Engineer: The target is a NUDIX hydrolase from Clostridiaceae: MMDIQLIRKALHNKKPVLLDIVHESAVLIPIVEIDKSCHILFQVRSLSLSKQPGEICFPGGKIEPYETPMECAIRETSEELNILENNIEVMSALDYLVTPFNMAIYSFCGILKDVDIRALDFNQHEVSSIFTVPIEELLRQEPKVSSMMIHTEATDDFPFHLVQNGKAYDWKAGTYPVYFYQYNDYVIWGITAKILKAFLDTIK

The starting minibinder is: SFFFFDFFKFSLSKEQIRKLFDDAKDNPPKGYQVVFFILSSNNPETVRIALEIAREQLKTSKNPKFTQEIIEALERWLKENS

Backbone model:
Amino acid sequence: MMDIQLIRKALHNKKPVLLDIVHESAVLIPIVEIDKSCHILFQVRSLSLSKQPGEICFPGGKIEPYETPMECAIRETSEELNILENNIEVMSALDYLVTPFNMAIYSFCGILKDVDIRALDFNQHEVSSIFTVPIEELLRQEPKVSSMMIHTEATDDFPFHLVQNGKAYDWKAGTYPVYFYQYNDYVIWGITAKILKAFLDTIK
Amino acid sequence: SFFFFDFFKFSLSKEQIRKLFDDAKDNPPKGYQVVFFILSSNNPETVRIALEIAREQLKTSKNPKFTQEIIEALERWLKENS
Repeated sequence: MMDIQLIRKALHNKKPVLLDIVHESAVLIPIVEIDKSCHILFQVRSLSLSKQPGEICFPGGKIEPYETPMECAIRETSEELNILENNIEVMSALDYLVTPFNMAIYSFCGILKDVDIRALDFNQHEVSSIFTVPIEELLRQEPKVSSMMIHTEATDDFPFHLVQNGKAYDWKAGTYPVYFYQYNDYVIWGITAKILKAFLDTIK
Repeated sequence: SFFFFDFFKFSLSKEQIRKLFDDAKDNPPKGYQVVFFILSSNNPETVRIALEIAREQLKTSKNPKFTQEIIEALERWLKENS
């Protein structure tokens, strides 16, 4: 018999989690100092990769069961840039991104210490190239923004007979802003730009 | 690793695809971005047209190794998604 004391016991030590997430990833926004100027490092994914070849992104990847999001961001950065974990000083956790596509992305900002960006021997199986952008250039820029509309569509087996007003229920549409940052011949957009914008808004 | 467009499909006309490739010709930074955008279409016909255009561009490419990498990325996607 479920009573208040059983419910209280069941909730003891409950830690909230994000619902309906099927893919969890972590990224690191890498800050590097070049000639006393702060830059953000971006990488271009290898064309040989099966997922997202050629995408401009931050170092990062899928969180494994044995690690925290921060540990993942450090490990993936170390592996992809072929640098030591001691070269990475995490400054802060940043805002997390939850997408309408069942993804959560945990973001961190960190300093790459004692790394010569011009001579970086990054992992060419995972990274095609890297580039840096001065933070001041990004702060000065107003990114172009365009929104996409998100609609829901019920599957054929949706039980409308159980829903008040049935098919006439007011199913809300959502909006999804897409930001575009530009630097030289690079256009930074999509999820990378969304994470970038949140970081830049924080440090303004 | 993070692909907003895996859940969406879109198509481009051959004219639009050719413009993307022409603008990116002999420019690796733009070339990577075109490959990412084309593959994000999740549309085999768009990718097949892009492959045809990339093969045409190989004949006059100032960086044929890079152009060949583009071709291989498009071919790999088609093999995995056909």

Analyst: Every structure and change in binding discussed here is predicted, not measured.

Engineer: Are the binder substitutions p.Phe36Trp and p.Ala73Leu harmful or helpful to the complex?

Analyst: Very harmful, by prediction. Binder Phe36, on helix 2, lies against target Gln52, Gly54, Glu55 and Trp189, while Ala73 grazes target Leu47. The mutant has no reliable placement, perhaps because the larger side chains crowd these surfaces.

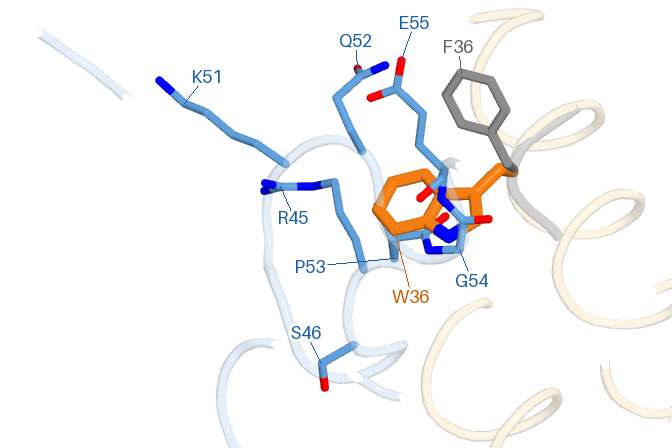
The p.Phe36Trp substitution, overlaid on the earlier pose near target Gln52 and Glu55, with the old side chain gray, the new orange and target residues blue. These views use one predicted model apiece and draw its polar contacts as dashes; the discussion ignores those that don't recur across predictions.

Engineer: Evaluate p.Gln33Arg with p.Leu39His: better, worse or equivalent?

Analyst: A far worse predicted binder. Gln33 hydrogen-bonds to the target backbone at Asp185 and Val187 and touches target Ile56 and Tyr186. Arginine keeps only the Asp185 bond and rests against Val187, suggesting a poorer fit. Binder position 39 still meets target Pro53.

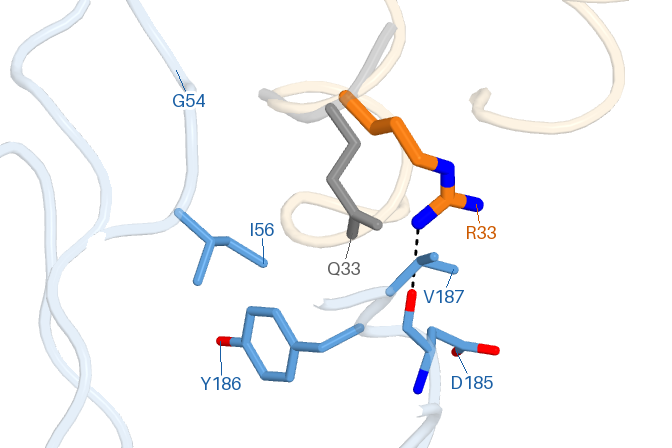
The p.Gln33Arg substitution near target Ile56, Asp185, Tyr186 and Val187.

Engineer: What is the net effect of p.Val35Met with p.Phe36Thr?

Analyst: A large predicted loss, with no dependable pose. Val35 normally touches target Leu47, and threonine probably cannot cover the surface that the Phe36 ring does. Either change could be responsible.

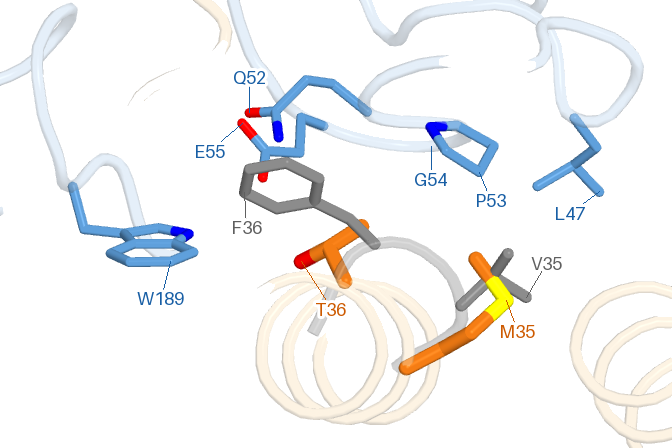
The p.Val35Met and p.Phe36Thr substitutions near target Leu47, Gln52 and Trp189.

Engineer: Would p.Phe2Trp with p.Phe7Ile beat the current lead?

Analyst: Probably not; they are predicted to be even. Binder residue 2 trades target Ser25, Val27, Met103, Ile105 and a backbone bond to Gln52 for Ile191 and a hydrogen bond to Glu55. Ile7 retains target Phe101, so this binder loop seems adaptable.

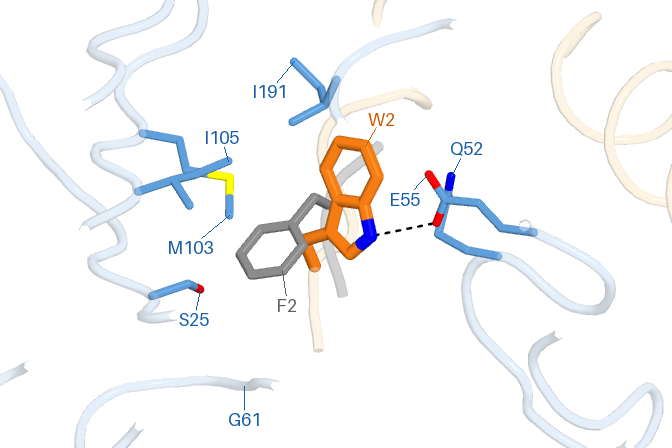
The p.Phe2Trp substitution near target Ser25, Glu55 and Ile191.

Engineer: Where does a mutant with p.Phe7Tyr, p.Pro29Tyr, p.Phe36Met and p.Arg76Glu stand?

Analyst: Far behind in the predictions, without a trustworthy pose. Besides altering both rings, it replaces Pro29, which meets target Tyr186, and Arg76, which bonds to the target's Leu47 backbone. No single cause can be isolated.

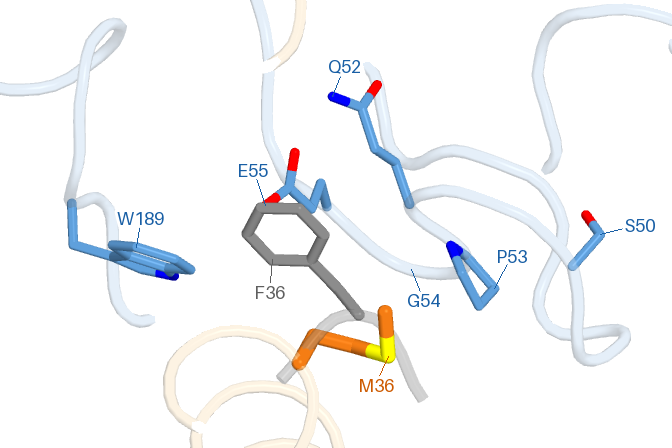
The p.Phe36Met substitution near target Gln52, Glu55 and Trp189.

Engineer: Do p.Phe5Met, p.Phe7Arg, p.Lys30Arg and p.Phe37Lys tighten binding?

Analyst: No; predicted binding is much weaker, and no clear complex forms. Phe5 and Phe37 normally contact target Trp189, Phe7 target Phe101, and Lys30 target Asp185. Placing charges on those aromatic patches plausibly costs hydrophobic burial.

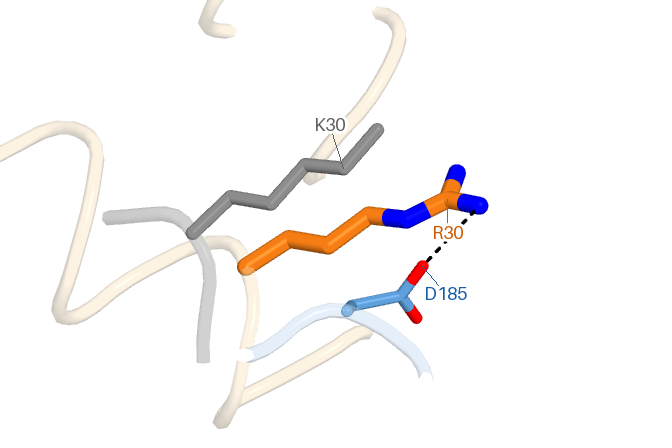
The p.Lys30Arg substitution beside target Asp185.

Engineer: Is p.Phe8Met with p.Glu69Met harmful or helpful?

Analyst: Neither; the prediction is roughly neutral. Binder residue 8 moves from target Phe101 to Met148, and Met69 settles against target Leu47, without evident net benefit.

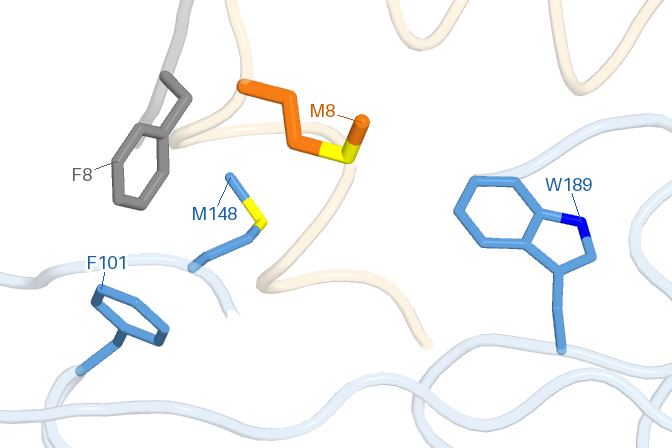
The p.Phe8Met substitution near target Phe101 and Met148.

Engineer: Is p.Arg18Gln with p.Phe36His better, worse or equivalent?

Analyst: A better predicted binder, and it becomes the current lead. His36 preserves the ring's packing and adds a hydrogen bond to target Gln52. That is the likelier explanation, since binder residue 18 has no lasting target contact, though the two are not separated.

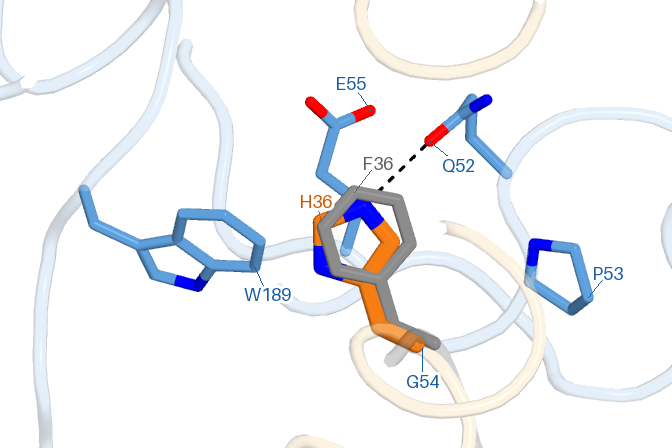
The p.Phe36His substitution near target Gln52, Gly54, Glu55 and Trp189.

Engineer: What is the net effect of p.His36Phe with p.Ser40Asn?

Analyst: A large loss in predicted binding. Binder position 36 gives up its hydrogen bond to target Gln52, and Asn40 forms one instead, apparently without compensating. The binder's loop also loses contacts with target Val27, Lys51 and Ile191.

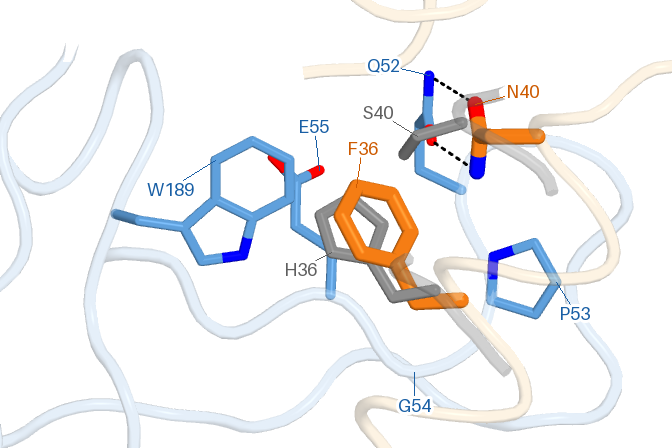
The p.His36Phe and p.Ser40Asn substitutions near target Gln52 and Trp189.

Engineer: Would p.Phe8Leu, p.Asn27Gly, p.Lys30Glu and p.Val35Leu together beat the current lead?

Analyst: Probably not; the prediction falls far short, with no settled pose. In the lead, Phe8 touches target Phe101, Met148 and Tyr176, and binder Asn27 and Lys30 engage target Asp185. Glycine has no side chain to offer there, and glutamate may repel the aspartate.

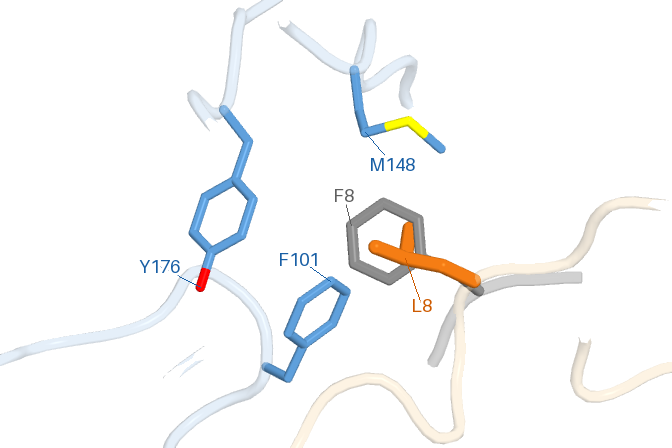
The p.Phe8Leu substitution near target Phe101, Met148 and Tyr176.

Engineer: Where does p.Asp6Asn with p.Val34Ala stand?

Analyst: Ahead, by prediction, so both carry forward. Asn6 only brushes target Gln52, and binder residue 34 makes no consistent contact. Ser40 gains target Trp189 while Phe2 loses target Val27, but the contacts do not clearly explain the gain.

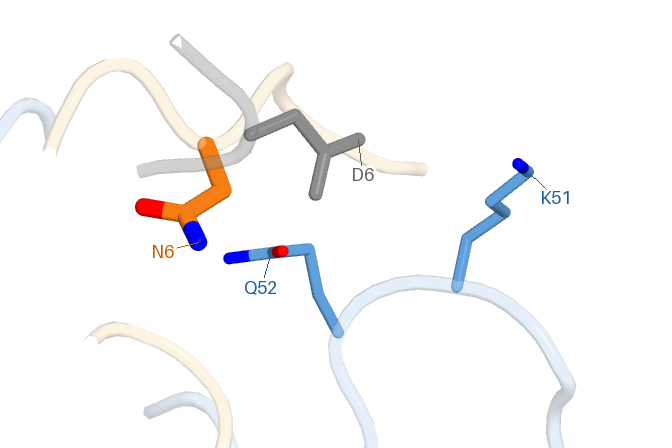
The p.Asp6Asn substitution near target Lys51 and Gln52.

Engineer: Does p.Phe2Gln with p.His36Met bind more tightly?

Analyst: No; modelled binding is far weaker and the placement uncertain. In this lead, Phe2 sits against target Arg45, Cys57, Glu80 and Val127. Both rings disappear, and methionine cannot reproduce histidine's bond to target Gln52, which may contribute.

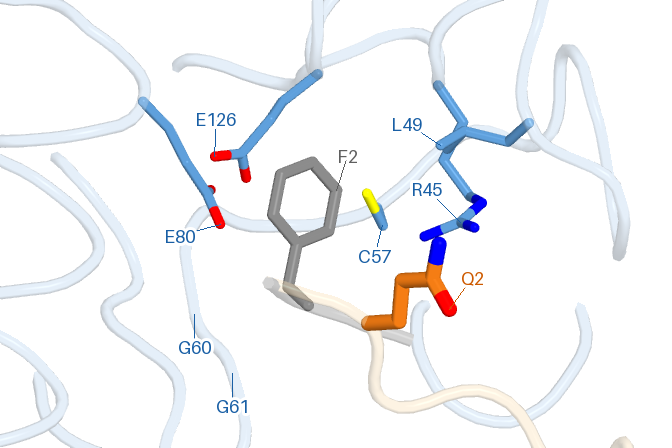
The p.Phe2Gln substitution near target Arg45, Cys57 and Glu80.

Engineer: Is p.Phe37Leu with p.Ala73Leu harmful or helpful?

Analyst: Very harmful in the prediction, leaving no credible pose. Leu37 may cover target Trp189 less well than an aromatic ring. However, both mutants carrying Leu73 lose their pose, so crowding near target Leu47 is also possible.

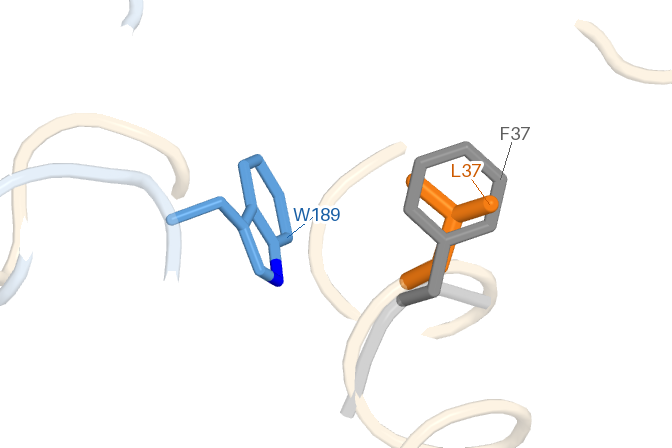
The p.Phe37Leu substitution, overlaid on the earlier pose beside target Trp189.

Engineer: Evaluate p.Phe7Trp with p.Arg76Lys: better, worse or equivalent?

Analyst: A worse predicted binder. Trp7 adds target Thr99 and Met103 to Phe101 and Ile191, while Lys76 swaps the bond to the target's Leu47 backbone for bonds to Ser48 and Ser50. Arginine's geometry may matter more than the added contacts.

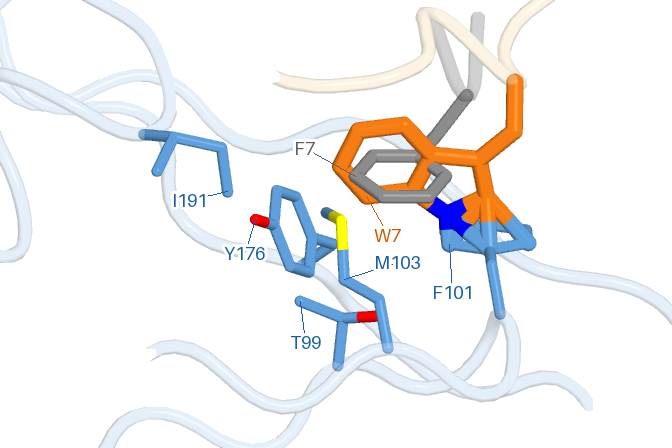
The p.Phe7Trp substitution near target Thr99, Phe101, Met103 and Ile191.

Engineer: What is the net effect of p.Phe21Leu, p.Tyr32Glu, p.His36Phe and p.Ala54Val?

Analyst: No net effect is predicted, so the lead stays. Glu32 gains a hydrogen bond to target Ser128 while Phe36 lacks the one to target Gln52, possibly cancelling out. Binder residues 21 and 54 make no regular target contact.

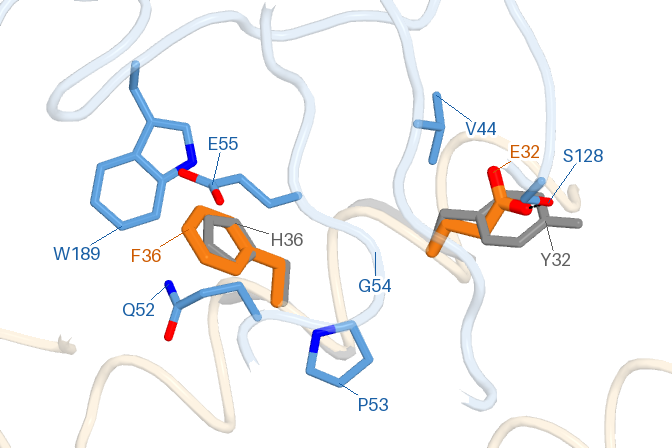
The p.Tyr32Glu and p.His36Phe substitutions near target Gln52, Ser128 and Trp189.

Engineer: Would p.Gln16Glu, p.Pro28Arg, p.Tyr32Glu and p.Pro44Lys together beat the current lead?

Analyst: Most likely yes, by prediction, and all are kept. Glu32 loses target Gly54, retains Val44 and Leu47, and hydrogen-bonds to Ser128, this time with binder His36 intact. Having both bonds may help, though that is not isolated. Arg28 skims target Ser128, and binder residues 16 and 44 lack stable target contacts.

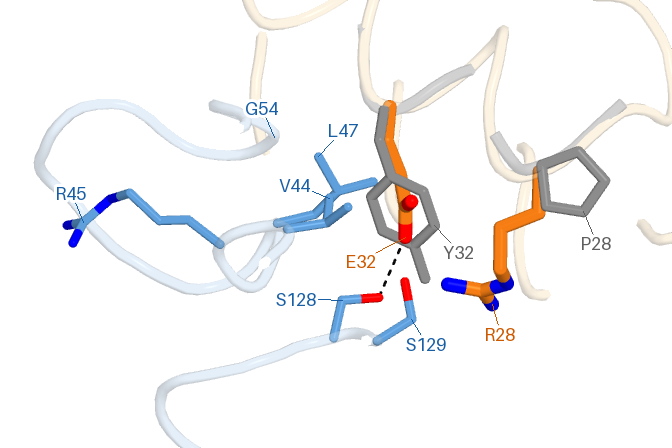
The p.Tyr32Glu and p.Pro28Arg substitutions near target Val44, Leu47 and Ser128.

Engineer: Where does p.Phe2Leu with p.Phe66Trp stand?

Analyst: Behind the current lead, as predicted. Binder residue 2 leaves target Ser25 and Ile105 for Gly60. Trp66 still touches target Leu47, but Glu32 loses that contact and Arg76 its bond to the target's Leu49 backbone, perhaps through crowding.

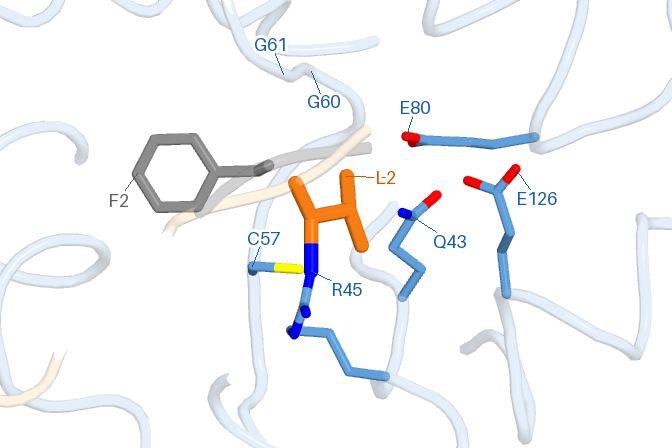
The p.Phe2Leu substitution near target Arg45, Gly60 and Glu80.

Engineer: Which design is best overall?

Analyst: The one combining p.Asp6Asn, p.Gln16Glu, p.Arg18Gln, p.Pro28Arg, p.Tyr32Glu, p.Val34Ala, p.Phe36His and p.Pro44Lys. It is predicted to bind far better than the start, with a confidently modelled interface: SFFFFNFFKFSLSKEEIQKLFDDAKDNRPKGEQAVHFILSSNNKETVRIALEIAREQLKTSKNPKFTQEIIEALERWLKENS

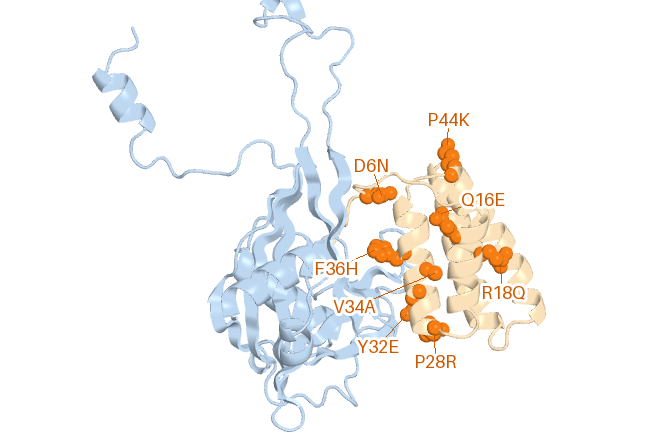
The final complex, target pale blue and binder pale orange, with side chains that differ from the start as orange spheres.

Engineer: What does this target want from a binder?

Analyst: The predictions favor a helix 2 that combines packing with hydrogen bonds: Glu32 to target Ser128, and Gln33 to the target backbone at Asp185 and Val187. Position 36 suits a compact ring, preferably histidine, although its bond to target Gln52 is absent from the final model. Hydrophobic Val35, Phe37 and Leu39 cover target Leu47, Trp189 and Pro53, respectively.

They also favor Asn27 and Lys30 beside target Asp185, Arg76 reaching the target backbone at Leu47 and Leu49, and hydrophobic residues at binder positions 2, 4, 7 and 8, whose partners shift between models.

They discourage tryptophan, threonine or methionine at binder position 36, leucine at 73, positive charges at 7, 33 or 37, and a negative charge at 30. Each warning is an inference, because those substitutions all come with others.